# Mutating a minibinder against a Fur family regulator

The target, a Fur family transcriptional regulator from Streptomycetaceae: MTTPPDDADLLGRRTAQRVTVLKALTEAHGFVSARTLHASLRASGSHIGLSTVYRTLGALAAADRADVVRTRVGERLFRHRPAAEHRHYLLCRTCGLGMPIDAEDVEFWAERITAASGFSEVEHTVELTGVCPDCRAG

The starting design, an 86-residue minibinder: SREKRMKKKMLLEVGDAMKRALKRYKELTPEEIELVLRLYRRVAKFAGEEELVKAFEEALKSGPPGFREELKRLIKMAYRAAKRVQ

Predicted starting complex, target first:
């Protein structure tokens, strides 16, 4: 017999909502407001309300899955925070091997974005994941 | 070529997002469409596509009465730009 529908459905909805918000946040490629993210989600056909987006972003921030900053007028902006460290590396998703990478291309891209944004003290992280040669079975 | 793959991915994301907004045009408020346009203008800027950025700026200046037609134009421009990456 499966779990009771009400309890499992409620837990599944919150998990699905969190996954949906996190995906949208990742696709935003930077800091966004809850209002902007909500508009993007509605354009994608989501029925998640704005207050739920706020609560979900707060939960992601509490779980260290989102960064939060405030603008000069106090608006909160959110950015996807990768689960990995704040370094440029390649991770094997099978065995966990972490290989430092040469991030010149990433640094060039980040410098262009920084210059276009007008922001100072910009920090960035990059994480690549894949399957290392050993796990691919050689 | 990693830079080329990321650029193409971002431009495809722009095209897909504009298509989704157009599909749901009647369900979105003008303010929501404006927010989506501003978001994807930024994505186009990160992709380094100046002509597409200018098209987004023109769409935003046109205001709500023009948004539907501008979404159609942005879809075409984004996908064309993505194809040119290769």
């Amino acid at each position: 017999m499966t779990t009771p529908p009400d309890d499992a459905d409620l837990l599944g909805r919150r998990t699905a909502q969190r996954v949906t918000v996190l995906k949208a946040l990742t696709e935003a490629h930077g800091f966004v407001s809850a209002r902007t993210l909500h508009a993007s989600l509605r354009a994608s056909g989501s029925h998640i309300g704005l207050s739920t987006v706020y609560r979900t972003l707060g939960a992601l921030a509490a779980a260290d899955r989102a960064d939060v900053v405030r603008t000069r007028v106090g608006e909160r902006l959110f950015r996807h925070r990768p689960a990995a460290e704040h370094r440029h590396y390649l991770l094997c998703r099978t065995c966990g091997l972490g290989m430092p990478i040469d991030a010149e291309d990433v640094e060039f891209w980040a410098e262009r974005i920084t210059a276009a944004s007008g922001f100072s003290e910009v920090e960035h992280t990059v994480e690549l994941t894949g399957v290392c040669p050993d796990c691919r079975a050689g | 070529s990693r830079e080329k793959r990321m650029k193409k991915k971002m431009l495809l994301e722009v095209g897909d997002a504009m298509k989704r907004a157009l599909k749901r045009y009647k369900e979105l408020t003008p303010e929501e469409i404006e927010l989506v346009l501003r978001l994807y203008r930024r994505v186009a800027k990160f992709a380094g596509e100046e002509e597409l950025v200018k098209a987004f700026e023109e769409a935003l200046k046109s205001g709500p009465p023009g948004f539907r037609e501008e979404l159609k134009r942005l879809i075409k421009m984004a996908y064309r730009a993505a194809k040119r990456v290769q």

The site centered on target residues A28 to G45, covering a loop that carries H29 and a helix running through T36, A39, R42 and A43. The binder met it with its first two helices and the loop between them.

All structures here were computed, and every verdict on binding is a prediction from a modeled interface, not a measurement. Each mutant was built from, and compared with, the best design so far, called the incumbent.

## F46E

The predicted effect of F46E was strongly negative. In the binder's second helix, F46 had rested against target H29, whereas the mutant could not be placed reliably on the target. Glutamate probably made a poor substitute for a broad, nonpolar ring.

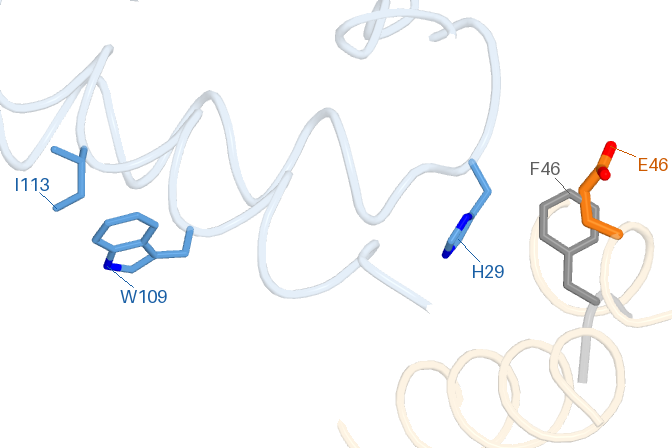
F46E near target H29, W109 and I113, with the old side chain gray, the new one orange and target residues blue. Each close-up shows one of several predicted models, with close polar atoms joined by dashes; the text follows the consensus of the predictions, so the two can differ.

## R20E

R20E also had a large negative predicted effect. From the first helix, binder R20 had lain against target S44 and hydrogen-bonded to it. No dependable complex emerged with glutamate, which is shorter, oppositely charged and unable to donate a hydrogen bond as arginine does.

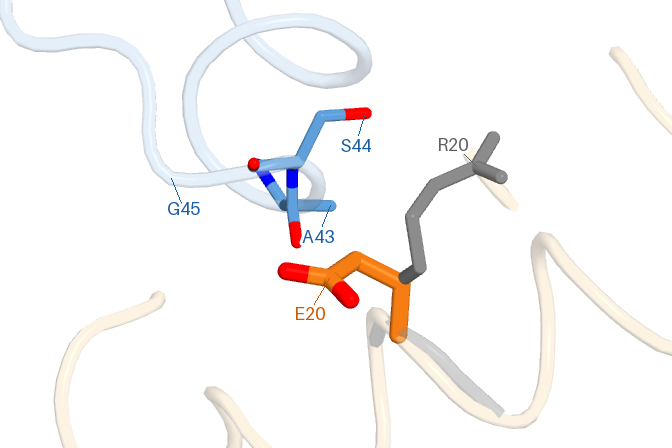
R20E, overlaid on the incumbent's pose, near target A43, S44 and G45.

## R24W

With R24W, the predicted effect was sharply negative. Binder R24, a turn further along, had touched target A43 and G45 at the end of the target helix. The mutant's position was uncertain, perhaps because a rigid indole could not follow that surface like a flexible arginine.

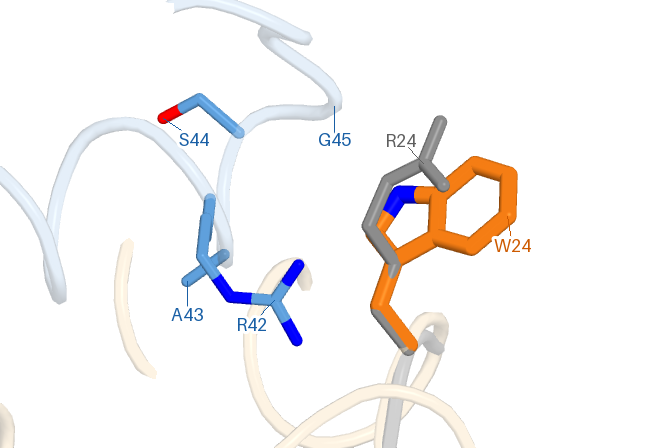
R24W, overlaid on the incumbent's pose, near target R42, A43, S44 and G45.

## R2D, L28Q and L39F

Together, R2D, L28Q and L39F had a strongly negative predicted effect. Binder R2 had no lasting contact, but loop residue L28 had leaned on target R42 and A43, and second-helix L39 on target A28 and T36. One leucine became polar and the other bulkier, and either could explain why no convincing complex formed.

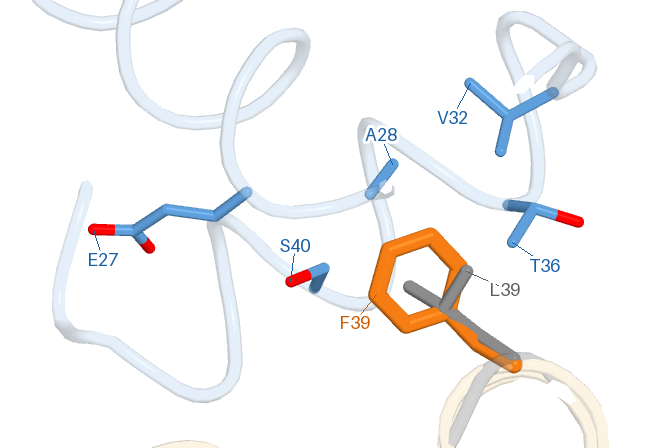
L39F, overlaid on the incumbent's pose, near target E27, A28, V32, T36 and S40.

## E13D, L39V and R42A

The predicted effect of E13D, L39V and R42A was heavily negative. Binder E13 had hydrogen-bonded to target H29. Binder R42 had touched target G30 and hydrogen-bonded to the backbone of target A28 and F31. All three mutations shortened an interface side chain, plausibly leaving partners out of reach. The pose became unreliable, though no single mutation could be blamed.

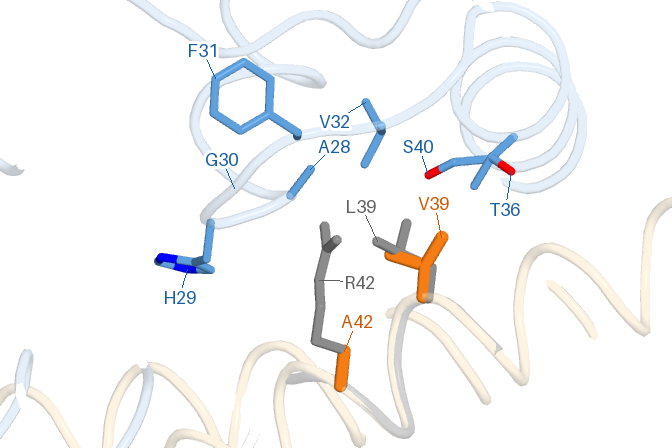
R42A and L39V, overlaid on the incumbent's pose, near target A28 to V32, T36 and S40.

## L35Y

For L35Y, the predicted effect was negative by a wide margin. Binder L35, in the second helix, had nestled against target R35, T36 and A39. The mutant found no trustworthy placement, suggesting that a longer, flatter tyrosine did not fit where the helices met.

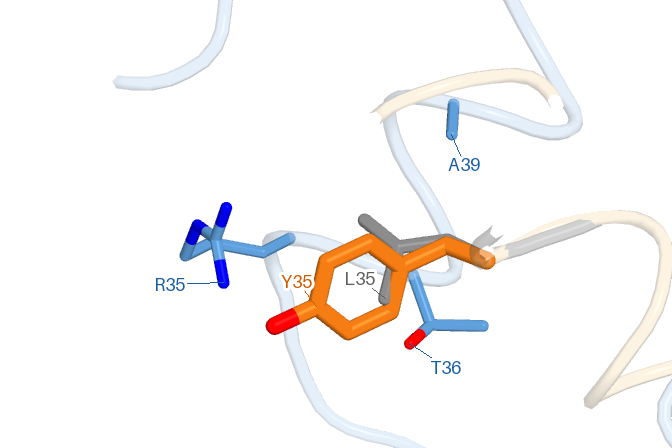
L35Y, overlaid on the incumbent's pose, near target R35, T36 and A39.

## V36P

V36P was essentially neutral in its predicted effect and was not kept. Binder V36 had touched target A39, and proline retained that contact while reaching target S40. Elsewhere, binder E32 lost touch with target A39, and binder E13 came near the like-charged target E27. These changes may have canceled out. Proline often disrupts helices, but here its compact, nonpolar ring was apparently tolerated.

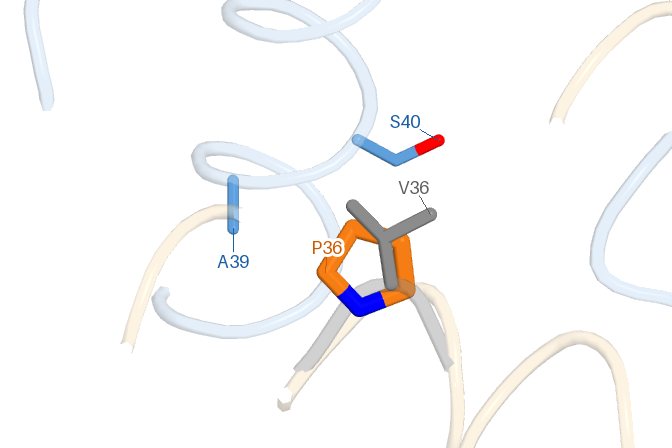
V36P near target A39 and S40, with the old binder overlaid on the new pose.

## E27P

The predicted effect of E27P was severely negative. At the end of the first helix, binder E27 had made a backbone hydrogen bond to target R42. Proline restricts the main chain and lacks an amide hydrogen, so it may have distorted this corner. The mutant had no credible bound pose.

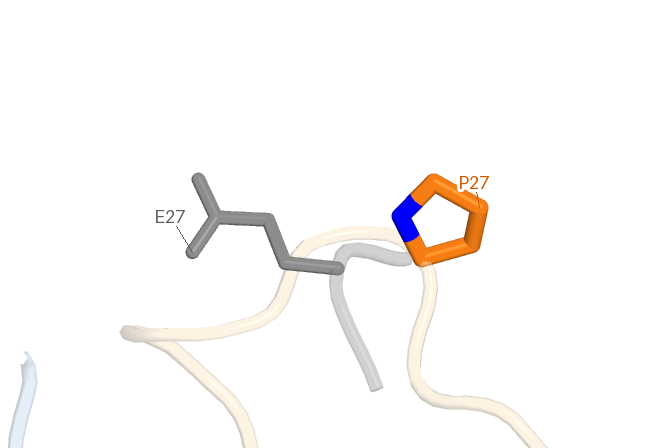
E27P, overlaid on the incumbent's pose, with no target residue close enough to draw.

## R2N, L28A and V36K

Combining R2N, L28A and V36K produced a large negative predicted effect. On the binder, alanine removed most of the leucine that had met target R42 and A43, while lysine put a charge where valine had met target A39. Either could have unsettled the pose, and both were likelier causes than the noncontacting position 2.

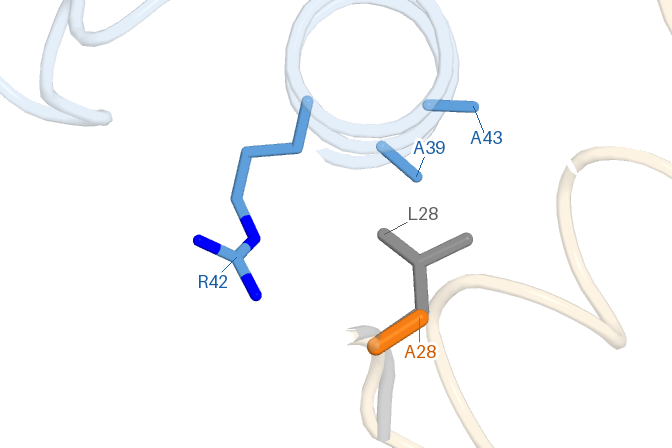
L28A, overlaid on the incumbent's pose, near target A39, R42 and A43.

## E32K

E32K was strongly negative in its predicted effect. Early in the second helix, binder E32 had lain against target A39 and R42, forming a salt bridge with the arginine. Lysine presumably turned that attraction into repulsion, and no reliable complex was found.

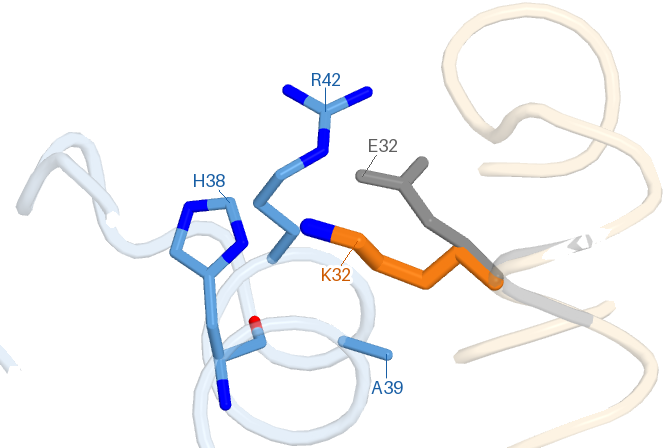
E32K, overlaid on the incumbent's pose, near target H38, A39 and R42.

## R20D

A large negative predicted effect followed R20D. The mutant lacked a well-defined placement, and aspartate has even less reach toward target S44 than glutamate. The two acidic substitutions suggested that binder position 20 needed length, positive charge or both.

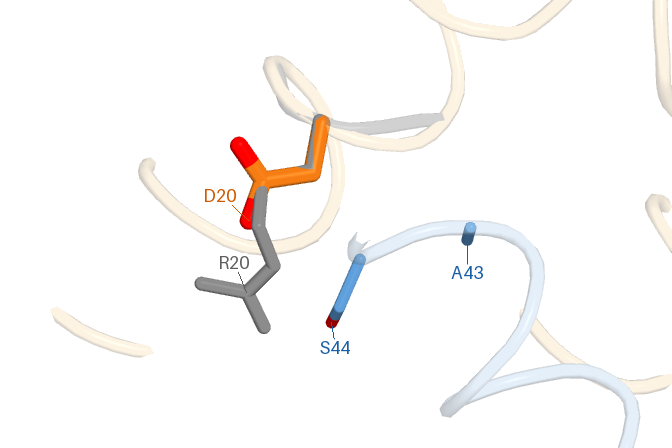
R20D, overlaid on the incumbent's pose, near target A43 and S44.

## L28Q

On its own, L28Q had a strongly negative predicted effect, with no dependable pose. Glutamine is close to leucine in size, so the binder loop probably needed a nonpolar surface against target R42 and A43. This mutation could have accounted for the earlier result with R2D and L39F, leaving their own effects unknown.

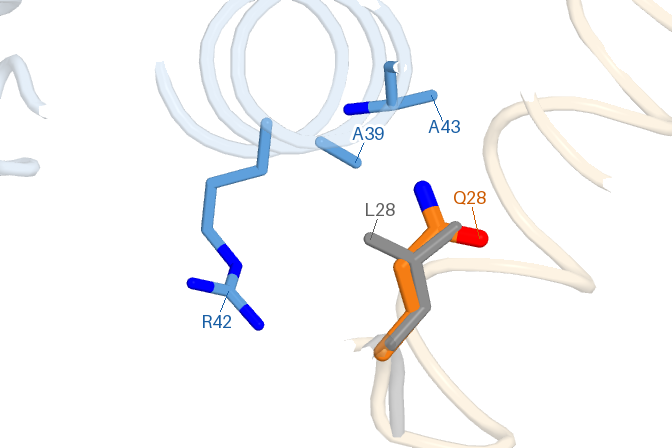
L28Q, overlaid on the incumbent's pose, near target A39, R42 and A43.

## L39E

For L39E, the prediction was again a steeply negative effect. Binder L39 had covered target A28 and T36, and the mutant could not be positioned with confidence. Burying a carboxylate there would likely cost its contact with water, with no positive partner to compensate.

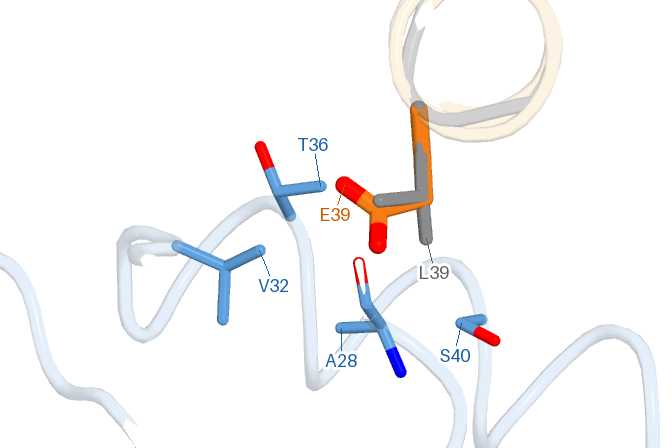
L39E, overlaid on the incumbent's pose, near target A28, V32, T36 and S40.

## F67W

The predicted effect of F67W was positive, and this mutant became the incumbent. Binder position 67 lay in the fourth helix, where neither ring made a lasting target contact, so the contacts did not explain the gain. The larger tryptophan may have altered the binder's internal packing.

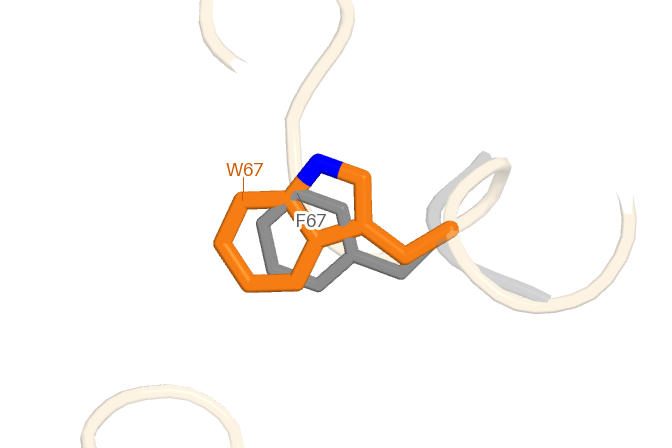
F67W, with the old binder overlaid on the new pose and no target residue close enough to draw.

## R24E, E27Q and K45Q

Added to F67W, the mutations R24E, E27Q and K45Q had a strongly negative predicted effect. In the incumbent, binder K45 on the second helix had formed a salt bridge with target D134, which neutral glutamine could not reproduce. R24E reversed a charge beside target A43 and G45, while E27Q could in principle have kept its backbone bond to target R42. The pose was uncertain, and the individual effects could not be separated.

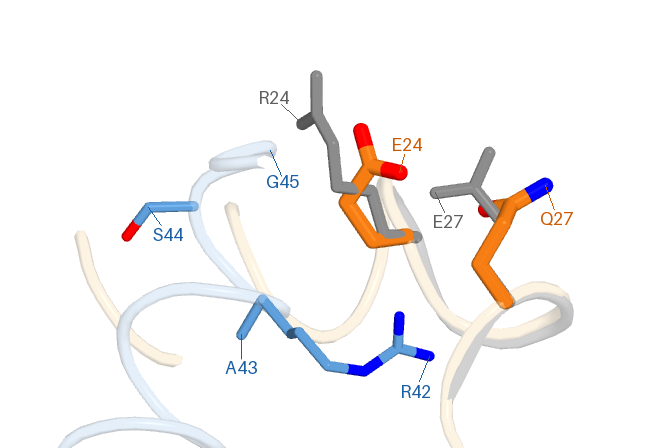
R24E and E27Q, overlaid on the incumbent's pose, near target R42, A43, S44 and G45.

## R20K, L28V and F46K

The trio R20K, L28V and F46K gave a heavily negative predicted effect and no convincing complex. In this incumbent's model, binder F46 had rested on target G98 and P100 rather than H29. Lysine put a charge against that nonpolar surface, and valine shortened the binder's reach toward target R42 and A43. Both seemed more disruptive than R20K, which preserved charge, but none was isolated.

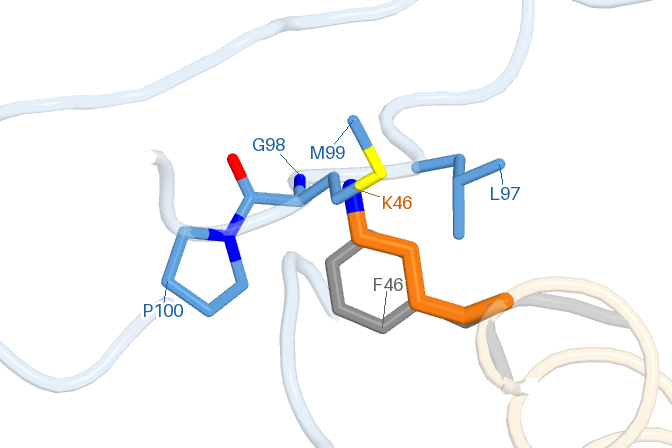
F46K, overlaid on the incumbent's pose, near target L97, G98, M99 and P100.

## M10I, R20K and K26D

M10I, R20K and K26D together had a positive predicted effect, and all three joined F67W in the new incumbent. In the binder's first helix, I10 touched target H29 as methionine had, and K20 stayed against target S44 without arginine's hydrogen bond. Position 26 had no lasting contact before or after. Binder V43 shifted from target H29 to A28, and binder L35 lost touch with target R35.

These contacts offered no clear cause for the gain, and no single mutation could take credit. They did suggest that a long, basic residue at binder position 20 mattered more than its hydrogen bond.

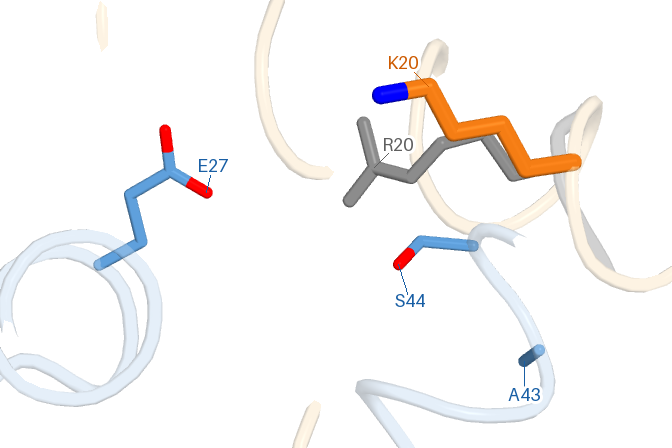
R20K near target E27, A43 and S44.

## L35E

The predicted effect of L35E was sharply negative. Binder L35 had still sat against target T36 and A39, and the glutamate mutant had no reliable placement. Taken with L35Y, this suggested a spot suited to a medium-sized, nonpolar side chain.

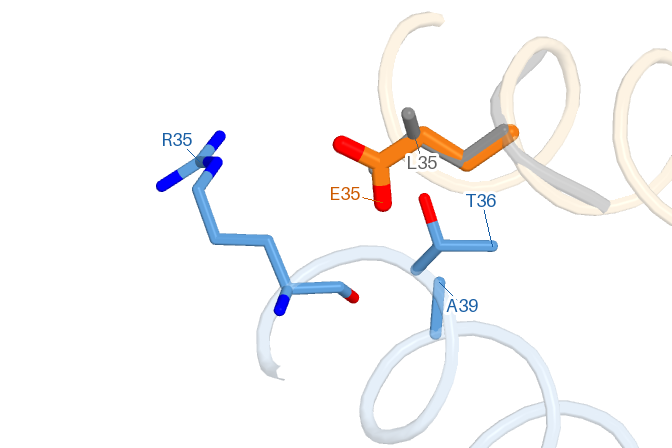
L35E, overlaid on the incumbent's pose, near target R35, T36 and A39.

## The final design

The best design carried M10I, R20K, K26D and F67W: SREKRMKKKILLEVGDAMKKALKRYDELTPEEIELVLRLYRRVAKFAGEEELVKAFEEALKSGPPGWREELKRLIKMAYRAAKRVQ

Its predicted effect on binding, relative to the start, was strongly positive, and its interface was modeled with confidence.

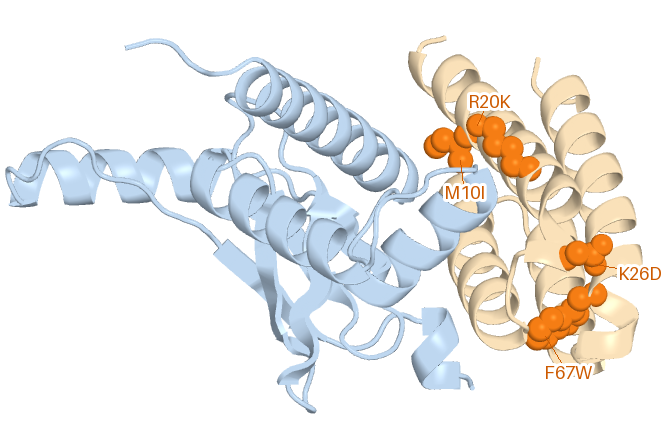
The final complex, with the target pale blue, the binder pale orange and side chains that differ from the start as orange spheres.

## What this target wants

The predictions favored nonpolar binder side chains along the site: leucine at 28 against target R42 and A43, at 35 against target T36 and A39, and at 39 against target A28 and T36, with phenylalanine at 46 near target H29. Binder position 36 accepted valine or proline.

Around these, they favored an acid at binder position 32 for target R42, a long basic residue at 20 beside target S44, and arginine over tryptophan at 24. The final model also paired binder E13 with target H29, binder R42 with the target loop's backbone, binder E31 with target R35, and binder K45 with target D134, though none of these was tested alone. Away from the interface, tryptophan was favored at binder position 67.

The changes to avoid in the binder, by these predictions, were acids at 20, 35, 39 or 46, glutamine at 28, tyrosine at 35, lysine at 32 and proline at 27. The favored designs kept the size and chemistry of the contacting side chains largely intact.